Client: Which surface of the target does this nanobody cover?

Consultant: It covers a patch of strands and adjoining loops on a DUF192 domain-containing protein from an unclassified Desulfotomaculum, where hydrophobic and charged side chains mix. Every structure and binding effect we discuss is computed, with nothing measured.

Client: Here is the target sequence: MYYLLIDPAKKTVLAENLQIASNPLQRMSGLLGKNYLPYGEGLLLVPCNSIHTFFMRFPIDILFLDRFYKVLRIVENLQPYRLALHLKAFQTVELPAGTVCKLNTEVGSNLTLLKN

And the starting nanobody: QVQLQESGGGLVQAGGSLRLSCAASGNVSSINYMGWYRQAPGKERELVASINDIGTTNYADSVKGRFTISRDNAKNTVYLQMNSLKPEDTAVYYCAAGTVRRVSGSSFGYEIYEYWGQGTQVTVSS

Computed backbone of the complex, before any changes:
């Protein structure tokens, strides 16, 4: 099932086809095996406060969120073979690299999910 | 068009409780999320709480643990239960309803529009 991820205050759409990875195997595999992540796609890992890009083939943008979808930390253009974490995060969004810059997403933004 | 009618505001002493209601009418099937904002004199309007069509809620940090948003889908109404009220909660509270629709011809073309109620005054005395 796919979701829209939006920022109502900025009136921007961060992803139109966001998938949710909620079981341990889905969270572990993430985006592995893909050659790229198309603009408009994304992955929400829940629960999740840390991610790695080992063996990935492309960079991504990362949003660390609290349980109410408030942006706590942003890591733009995270390259393959790296780690990122935010211990207070409840969940994490992976987006195509450049999404945050294009949409001017900020720490403190209150995001929401909608059925697509 | 969507119309929003707020109710439940008033004067209450610190530590008290109020329950705000917001009933939506008109093209209610187009609503994707509803929420409450507040504006104190001389301040910018800020989000208090919101709820979307899958039940996901957002809260401002200043109200977490004290305020609860809920939705009655049958009545197209959202509620804000405000407990342990403080003088700094004094503001005009506005109901908002958001709609999101695809704009044809663009792969990422969505339009987000918000409808607003008239506001209801909440005053918390010390």
């Amino acid at each position: 099932m796919y979701y829209l991820l939006i920022d109502p205050a900025k009136k921007t759409v961060l992803a139109e086809n966001l998938q949710i990875a909620s079981n341990p195997l889905q969270r572990m595999s993430g985006l592995l095996g893909k050659n790229y992540l198309p603009y408009g796609e994304g992955l929400l890992l829940v629960p999740c406060n840390s991610i790695h890009t080992f063996f990935m083939r492309f960079p991504i943008d990362i949003l660390f969120l609290d349980r109410f979808y408030k942006v706590l930390r942003i890591v733009e253009n995270l390259q393959p073979y790296r780690l990122a974490l935010h211990l207070k995060a409840f969940q994490t969004v992976e987006l195509p690299a450049g999404t945050v810059c294009k949409l001017n997403t900020e720490v403190g933004s209150n995001l929401t999910l909608l059925k697509n | 068009q969507v119309q929003l009618q707020e109710s439940g505001g008033g004067l209450v002493q610190a530590g008290g409780s109020l329950r705000l209601s917001c009933a939506a009418s008109g093209n209610v099937s187009s609503i994707n999320y509803m929420g409450w904002y507040r504006q104190a004199p001389g301040k910018e309007r800020e989000l208090v709480a919101s709820i979307n069509d899958i039940g996901t809620t957002n809260y401002a940090d200043s109200v977490k643990g004290r305020f609860t948003i809920s939705r009655d889908n049958a009545k197209n109404t959202v509620y804000l239960q405000m407990n342990s009220l403080k003088p700094e909660d004094t503001a005009v509270y506005y109901c908002a309803a958001g709609t999101v629709r695809r704009v044809s011809g663009s792969s990422f073309g969505y339009e987000i529009y918000e409808y607003w109620g008239q506001g209801t005054q909440v005053t918390v005395s010390s």

Consultant: We number sequentially along each chain, without an antibody scheme. Each variant is built on and compared with the parent sequence, meaning the best design so far.

Client: What happens with T56L in CDR2, plus V100Y and R102H in CDR3?

Consultant: Computed binding goes down. In the parent sequence, binder Thr56 touches target Tyr69, binder Val100 meets target Leu114, and binder Arg102 forms a salt bridge with target Glu16. Histidine, shorter and mostly neutral, probably gives up that bridge. However, the variant has no reliable pose, and any of the substitutions could be responsible.

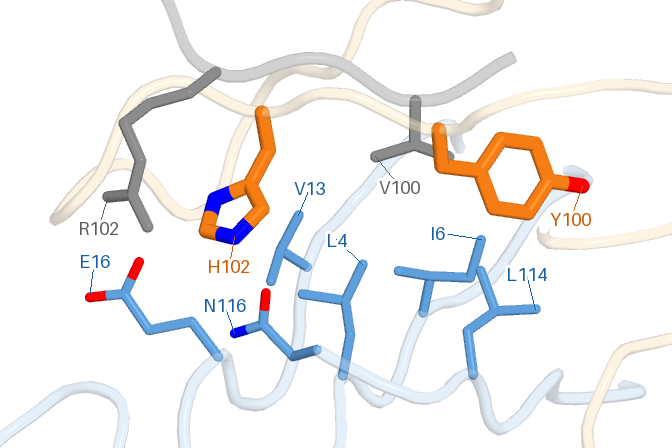
V100Y and R102H near target Leu4, Glu16 and Leu114, with old side chains gray, new ones orange and target residues blue. Each close-up shows one of several predicted models, with close polar atoms joined by dashes; some don't hold up in repeat predictions, and the text doesn't count them.

Client: And Y33F, in CDR1?

Consultant: It is a predicted loss. Binder Tyr33 lies against target Ile6 and Pro8. Phenylalanine keeps the ring and removes only the hydroxyl, so that group seems to matter. The parent's contacts don't show why, and the new ring's placement is uncertain.

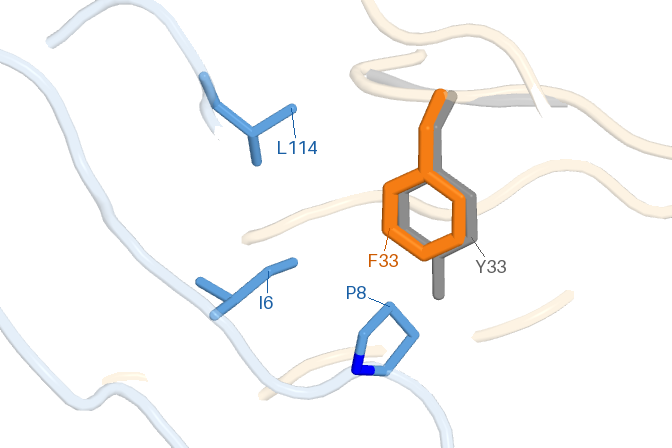
Y33F with target Ile6, Pro8 and Leu114.

Client: What about V100W by itself?

Consultant: That variant is predicted to bind more weakly. The compact valine rests on target Leu114, where a bulky tryptophan may not fit. Crowding would also be consistent with the earlier variant containing V100Y, but without a dependable structure it remains an inference.

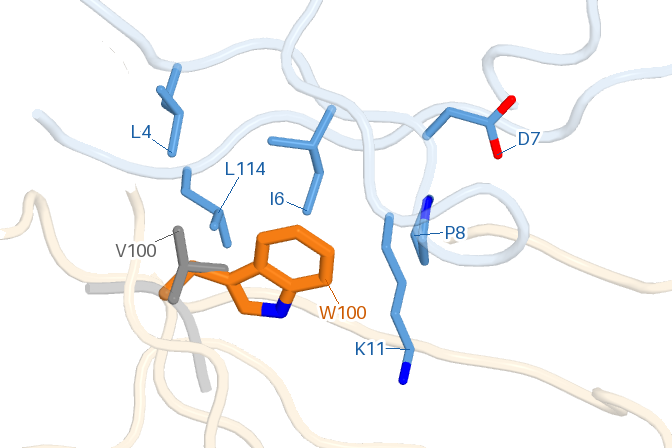
V100W with target Leu4, Ile6 and Leu114.

Client: How do N52I and N58L in CDR2 fare with Y110K in CDR3?

Consultant: Predicted binding is reduced. Binder Asn52 hydrogen-bonds to target Thr112 and the Leu113 backbone, and binder Asn58 to the backbone of target Leu111. Hydrocarbon side chains cannot make those bonds. Lysine also removes the binder ring that covers target Leu4, Val13 and Glu16. The new arrangement is unresolved, and the effects can't be separated.

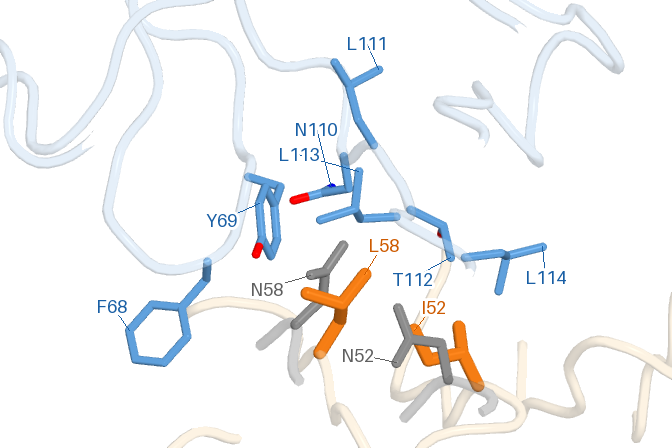
N52I and N58L with target Leu111, Thr112 and Leu113.

Client: Suppose the side chains grow, with N32Y and Y33W in CDR1 and F108W in CDR3?

Consultant: Together they are predicted to diminish binding. Binder Asn32 touches target Leu114, next to the binder's Tyr33, while binder Phe108 spans target Val13 through Glu16, Tyr39 and Gly40. Larger rings may overfill these sites, though no trustworthy pose confirms it.

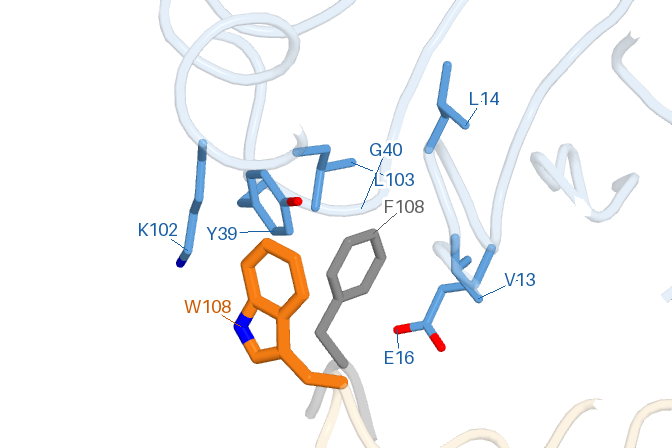
F108W with target Val13, Glu16, Tyr39 and Gly40.

Client: What does T56A do?

Consultant: Predicted binding is essentially unchanged, so it isn't adopted here. Alanine touches target Tyr69 as threonine does, suggesting that this contact needs no hydroxyl. Elsewhere, binder Phe108 loses contact with target Glu16.

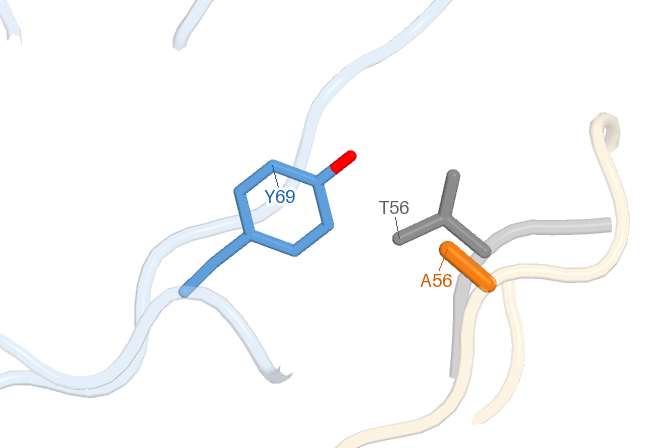
T56A beside target Tyr69.

Client: And I54T and N58A in CDR2, combined with Y110T?

Consultant: They give a predicted loss. Binder Ile54 nestles against target Tyr3, Leu113 and Lys115. Threonine offers less hydrophobic surface there and at binder position 110, and alanine cannot keep the side-chain hydrogen bond to target Leu111. Each is a plausible cost, but the variant can't be placed with confidence.

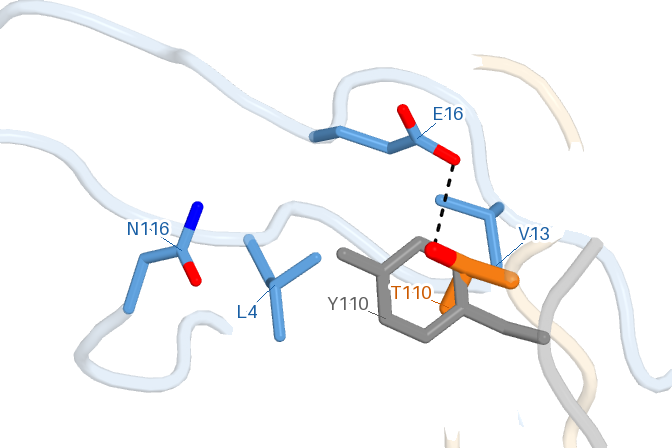
Y110T with target Leu4, Val13 and Glu16.

Client: What of Y33L, F108L and Y110D?

Consultant: Computed binding drops. The binder gives up aromatic rings facing target Ile6, Pro8 and the stretch around Val13. Aspartate could also bring a negative charge close to target Glu16. With the new contacts uncertain, no single substitution can be blamed.

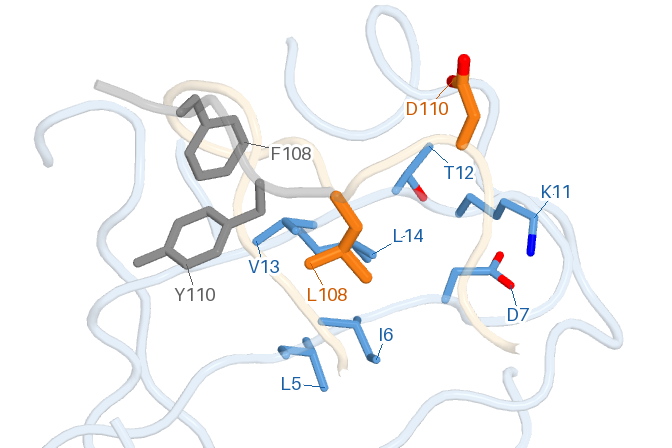
F108L and Y110D laid onto the parent's pose, with target Lys11, Thr12, Val13 and Leu14.

Client: How does F108Y compare?

Consultant: Predicted binding stays about level, and the parent sequence stands. Tyrosine only grazes target Glu16 and Lys102, in place of phenylalanine's broad contact, while binder Asn58 picks up target Asn110. This suggests that the phenylalanine's packing isn't essential.

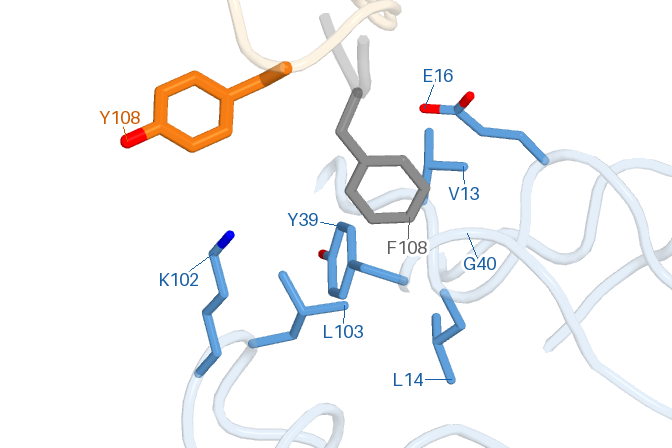
F108Y with target Glu16, Tyr39 and Lys102.

Client: What about I54V?

Consultant: The nanobody is predicted to bind more weakly. Valine is one carbon smaller and may not fill the space among target Tyr3, Leu113 and Lys115. That reading rests on the parent's contacts, since the variant's are unreliable.

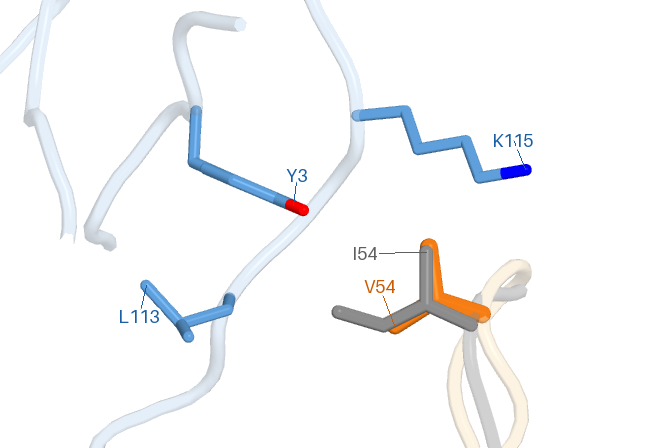
I54V with target Tyr3, Leu113 and Lys115.

Client: And the same exchange in CDR3, I112V?

Consultant: Predicted binding is reduced. Binder Ile112 sits against target Ile6, Lys11 and Thr12. Isoleucine's extra reach may be needed to meet their nonpolar parts, although where valine settles is unclear.

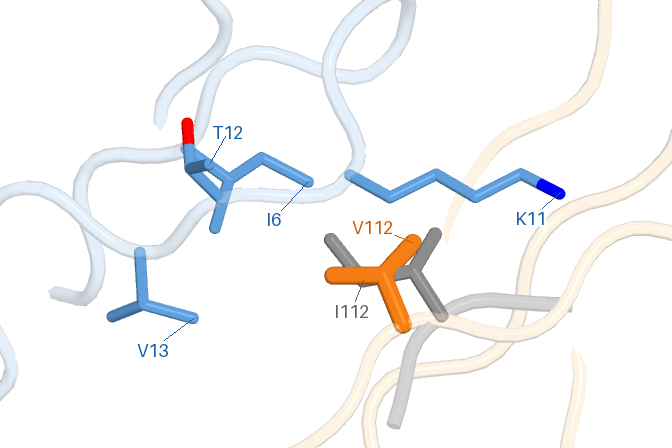
I112V with target Ile6, Lys11 and Thr12.

Client: What comes of N52S, N58I and F108L?

Consultant: They give a predicted gain, and this becomes the parent sequence. Binder Ser52 keeps the hydrogen bond to the target's Leu113 backbone but drops the one to Thr112. Binder Ile58 trades the bond to target Leu111 for packing against target Pro8, Asn110 and Thr112. Binder Leu108 retains only target Tyr39 and Gly40.

Elsewhere, binder Tyr33 and Asp53 now reach target Leu114, and Asp53 hydrogen-bonds to the backbone of target Lys115, while binder Leu47 leaves target Asn110. Perhaps the smaller serine lets CDR2 settle closer, but this variant isolates no substitution.

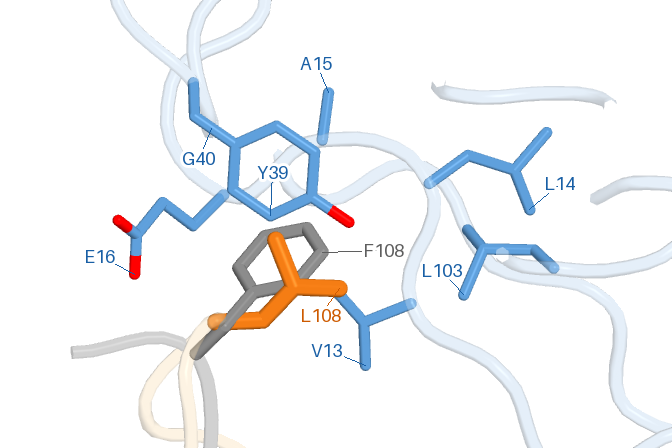
F108L with target Val13, Glu16, Tyr39 and Gly40.

Client: What if I58N puts the asparagine back?

Consultant: Computed binding goes up sharply, making this the parent sequence. Binder Asn58 hydrogen-bonds to the backbone of target Phe68 and Leu111 and still touches target Asn110. Framework Leu47 of the binder regains target Asn110, and binder Leu108 adds target Leu14 and Ala15.

An amide can satisfy exposed backbone groups as isoleucine cannot, which probably explains the preference. The previous gain therefore seems to arise despite N58I, from N52S, F108L or both, and those two carry forward.

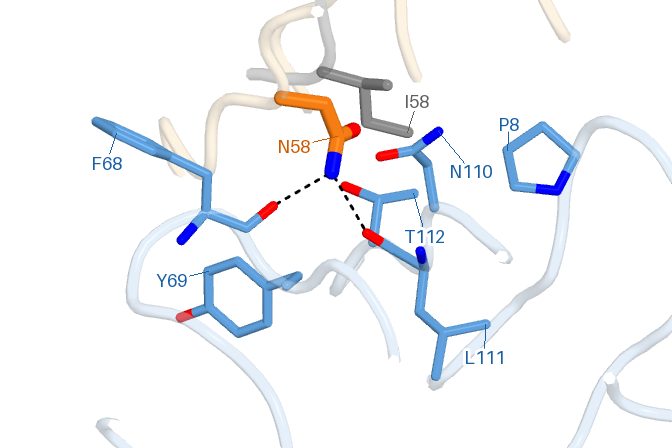
I58N with target Phe68, Asn110 and Leu111.

Client: How does L108V fare?

Consultant: It is predicted to diminish binding. Binder Leu108 lies across target Val13 through Glu16 and Gly40, and its own backbone hydrogen-bonds to that glutamate. Valine keeps no consistent contact with the target. Being shorter and branched nearer the backbone, it may fall short or alter the loop's shape.

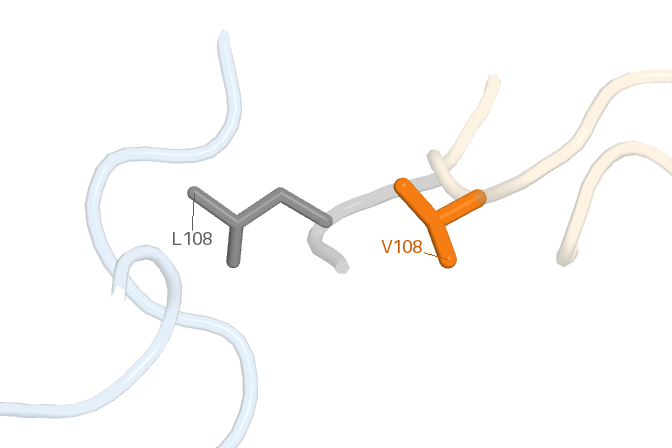
L108V, with the parent binder laid onto the variant's pose.

Client: What does T56A do in this parent sequence?

Consultant: Predicted binding is improved, and the substitution is kept. Both threonine and alanine touch target Tyr69, so the contacts don't explain the gain. The same substitution makes little difference in the starting design, so its effect appears to depend on the surrounding sequence.

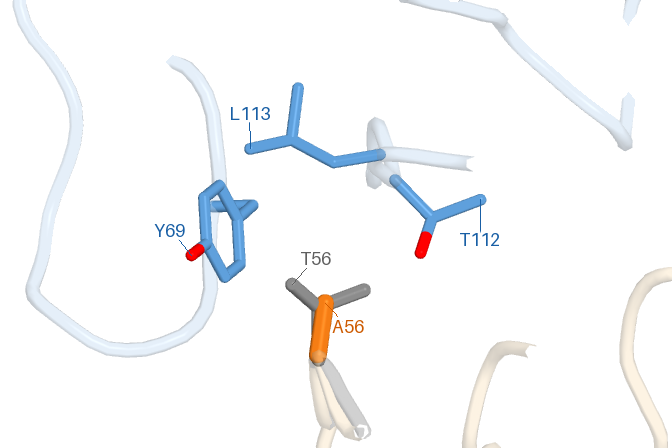
T56A with target Tyr69, Thr112 and Leu113.

Client: And S52D, D53G and Y59F, all in CDR2?

Consultant: The result is a large predicted loss. In the parent sequence, binder Ser52 and Asp53 bond to the target backbone at Leu113 and Lys115, and binder Tyr59 leans on target Phe68. Aspartate at 52 might bury a charge, glycine removes a side chain and may loosen the loop, and phenylalanine lacks the hydroxyl. No credible pose emerges to distinguish these possibilities.

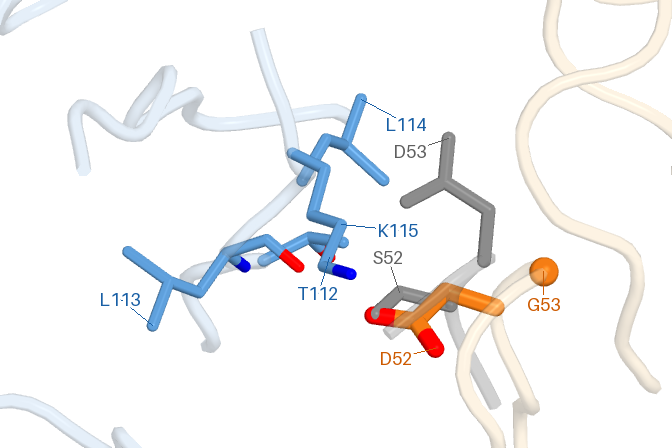
S52D and D53G with target Thr112 through Lys115.

Client: What about reversing a charge with D53K?

Consultant: Computed binding falls steeply. Binder Asp53 contacts target Leu114 and Lys115 and hydrogen-bonds to the latter's backbone, whereas lysine finds no stable partner. Repulsion from target Lys115 may contribute. Binder Ile54 gains target Leu114, but over in CDR3, binder Ser107 loses target Tyr39 and binder Leu108 loses target Leu14 and Ala15.

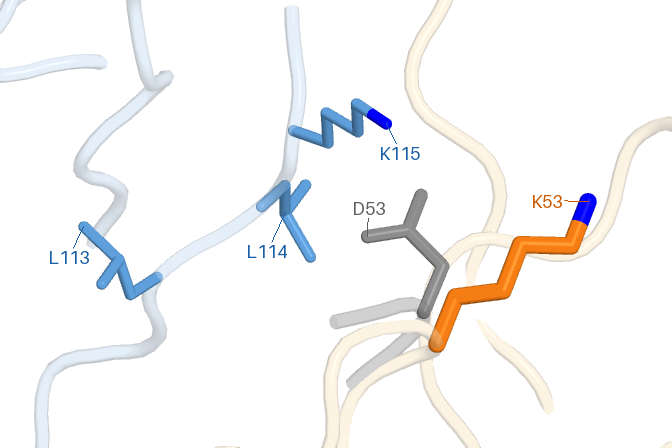
D53K with target Leu113, Leu114 and Lys115.

Client: Which design comes out best overall?

Consultant: The one carrying N52S, T56A and F108L. It is predicted to bind far more tightly than the starting nanobody, with a confidently modelled interface.

Its sequence is: QVQLQESGGGLVQAGGSLRLSCAASGNVSSINYMGWYRQAPGKERELVASISDIGATNYADSVKGRFTISRDNAKNTVYLQMNSLKPEDTAVYYCAAGTVRRVSGSSLGYEIYEYWGQGTQVTVSS

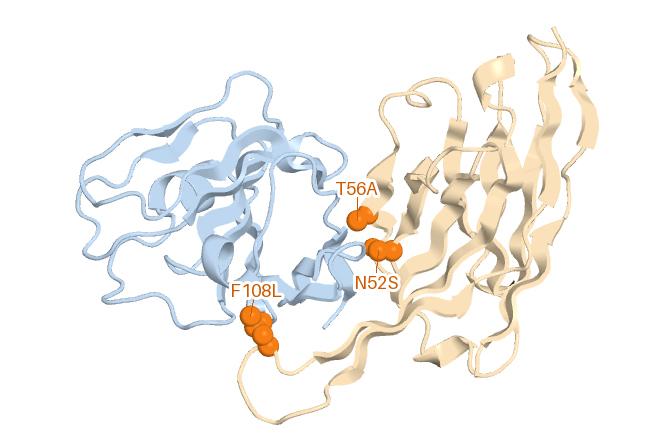
The whole final complex, with the target pale blue, the binder pale orange, and the N52S, T56A and F108L side chains as orange spheres.

Client: So what does this target want from a binder?

Consultant: The predictions favor short polar CDR2 side chains that hydrogen-bond to the target's backbone: binder Ser52 to target Leu113, Asp53 to target Lys115, and Asn58 to target Phe68 and Leu111. In that setting, a small alanine suits binder position 56.

Around these bonds, they favor well-fitted hydrophobic groups. That means binder Ile54 by target Tyr3, binder Tyr33 and Ile112 on target Ile6, binder Val100 on target Leu114, and binder Leu108 and Tyr110 around target Val13 and Glu16. The best design also keeps salt bridges from binder Asp61, Lys64, Arg102 and Glu114 to target Lys70, Asp66, Glu16 and Lys11, respectively, though no variant isolates their value.

On the binder, the predictions argue against shortening positions 54, 108 or 112 to valine, removing the hydroxyl at 33, or placing tryptophan at 100. The strongest warnings from single substitutions concern isoleucine at 58 and lysine at 53, both of which sacrifice hydrogen bonding to the target's backbone.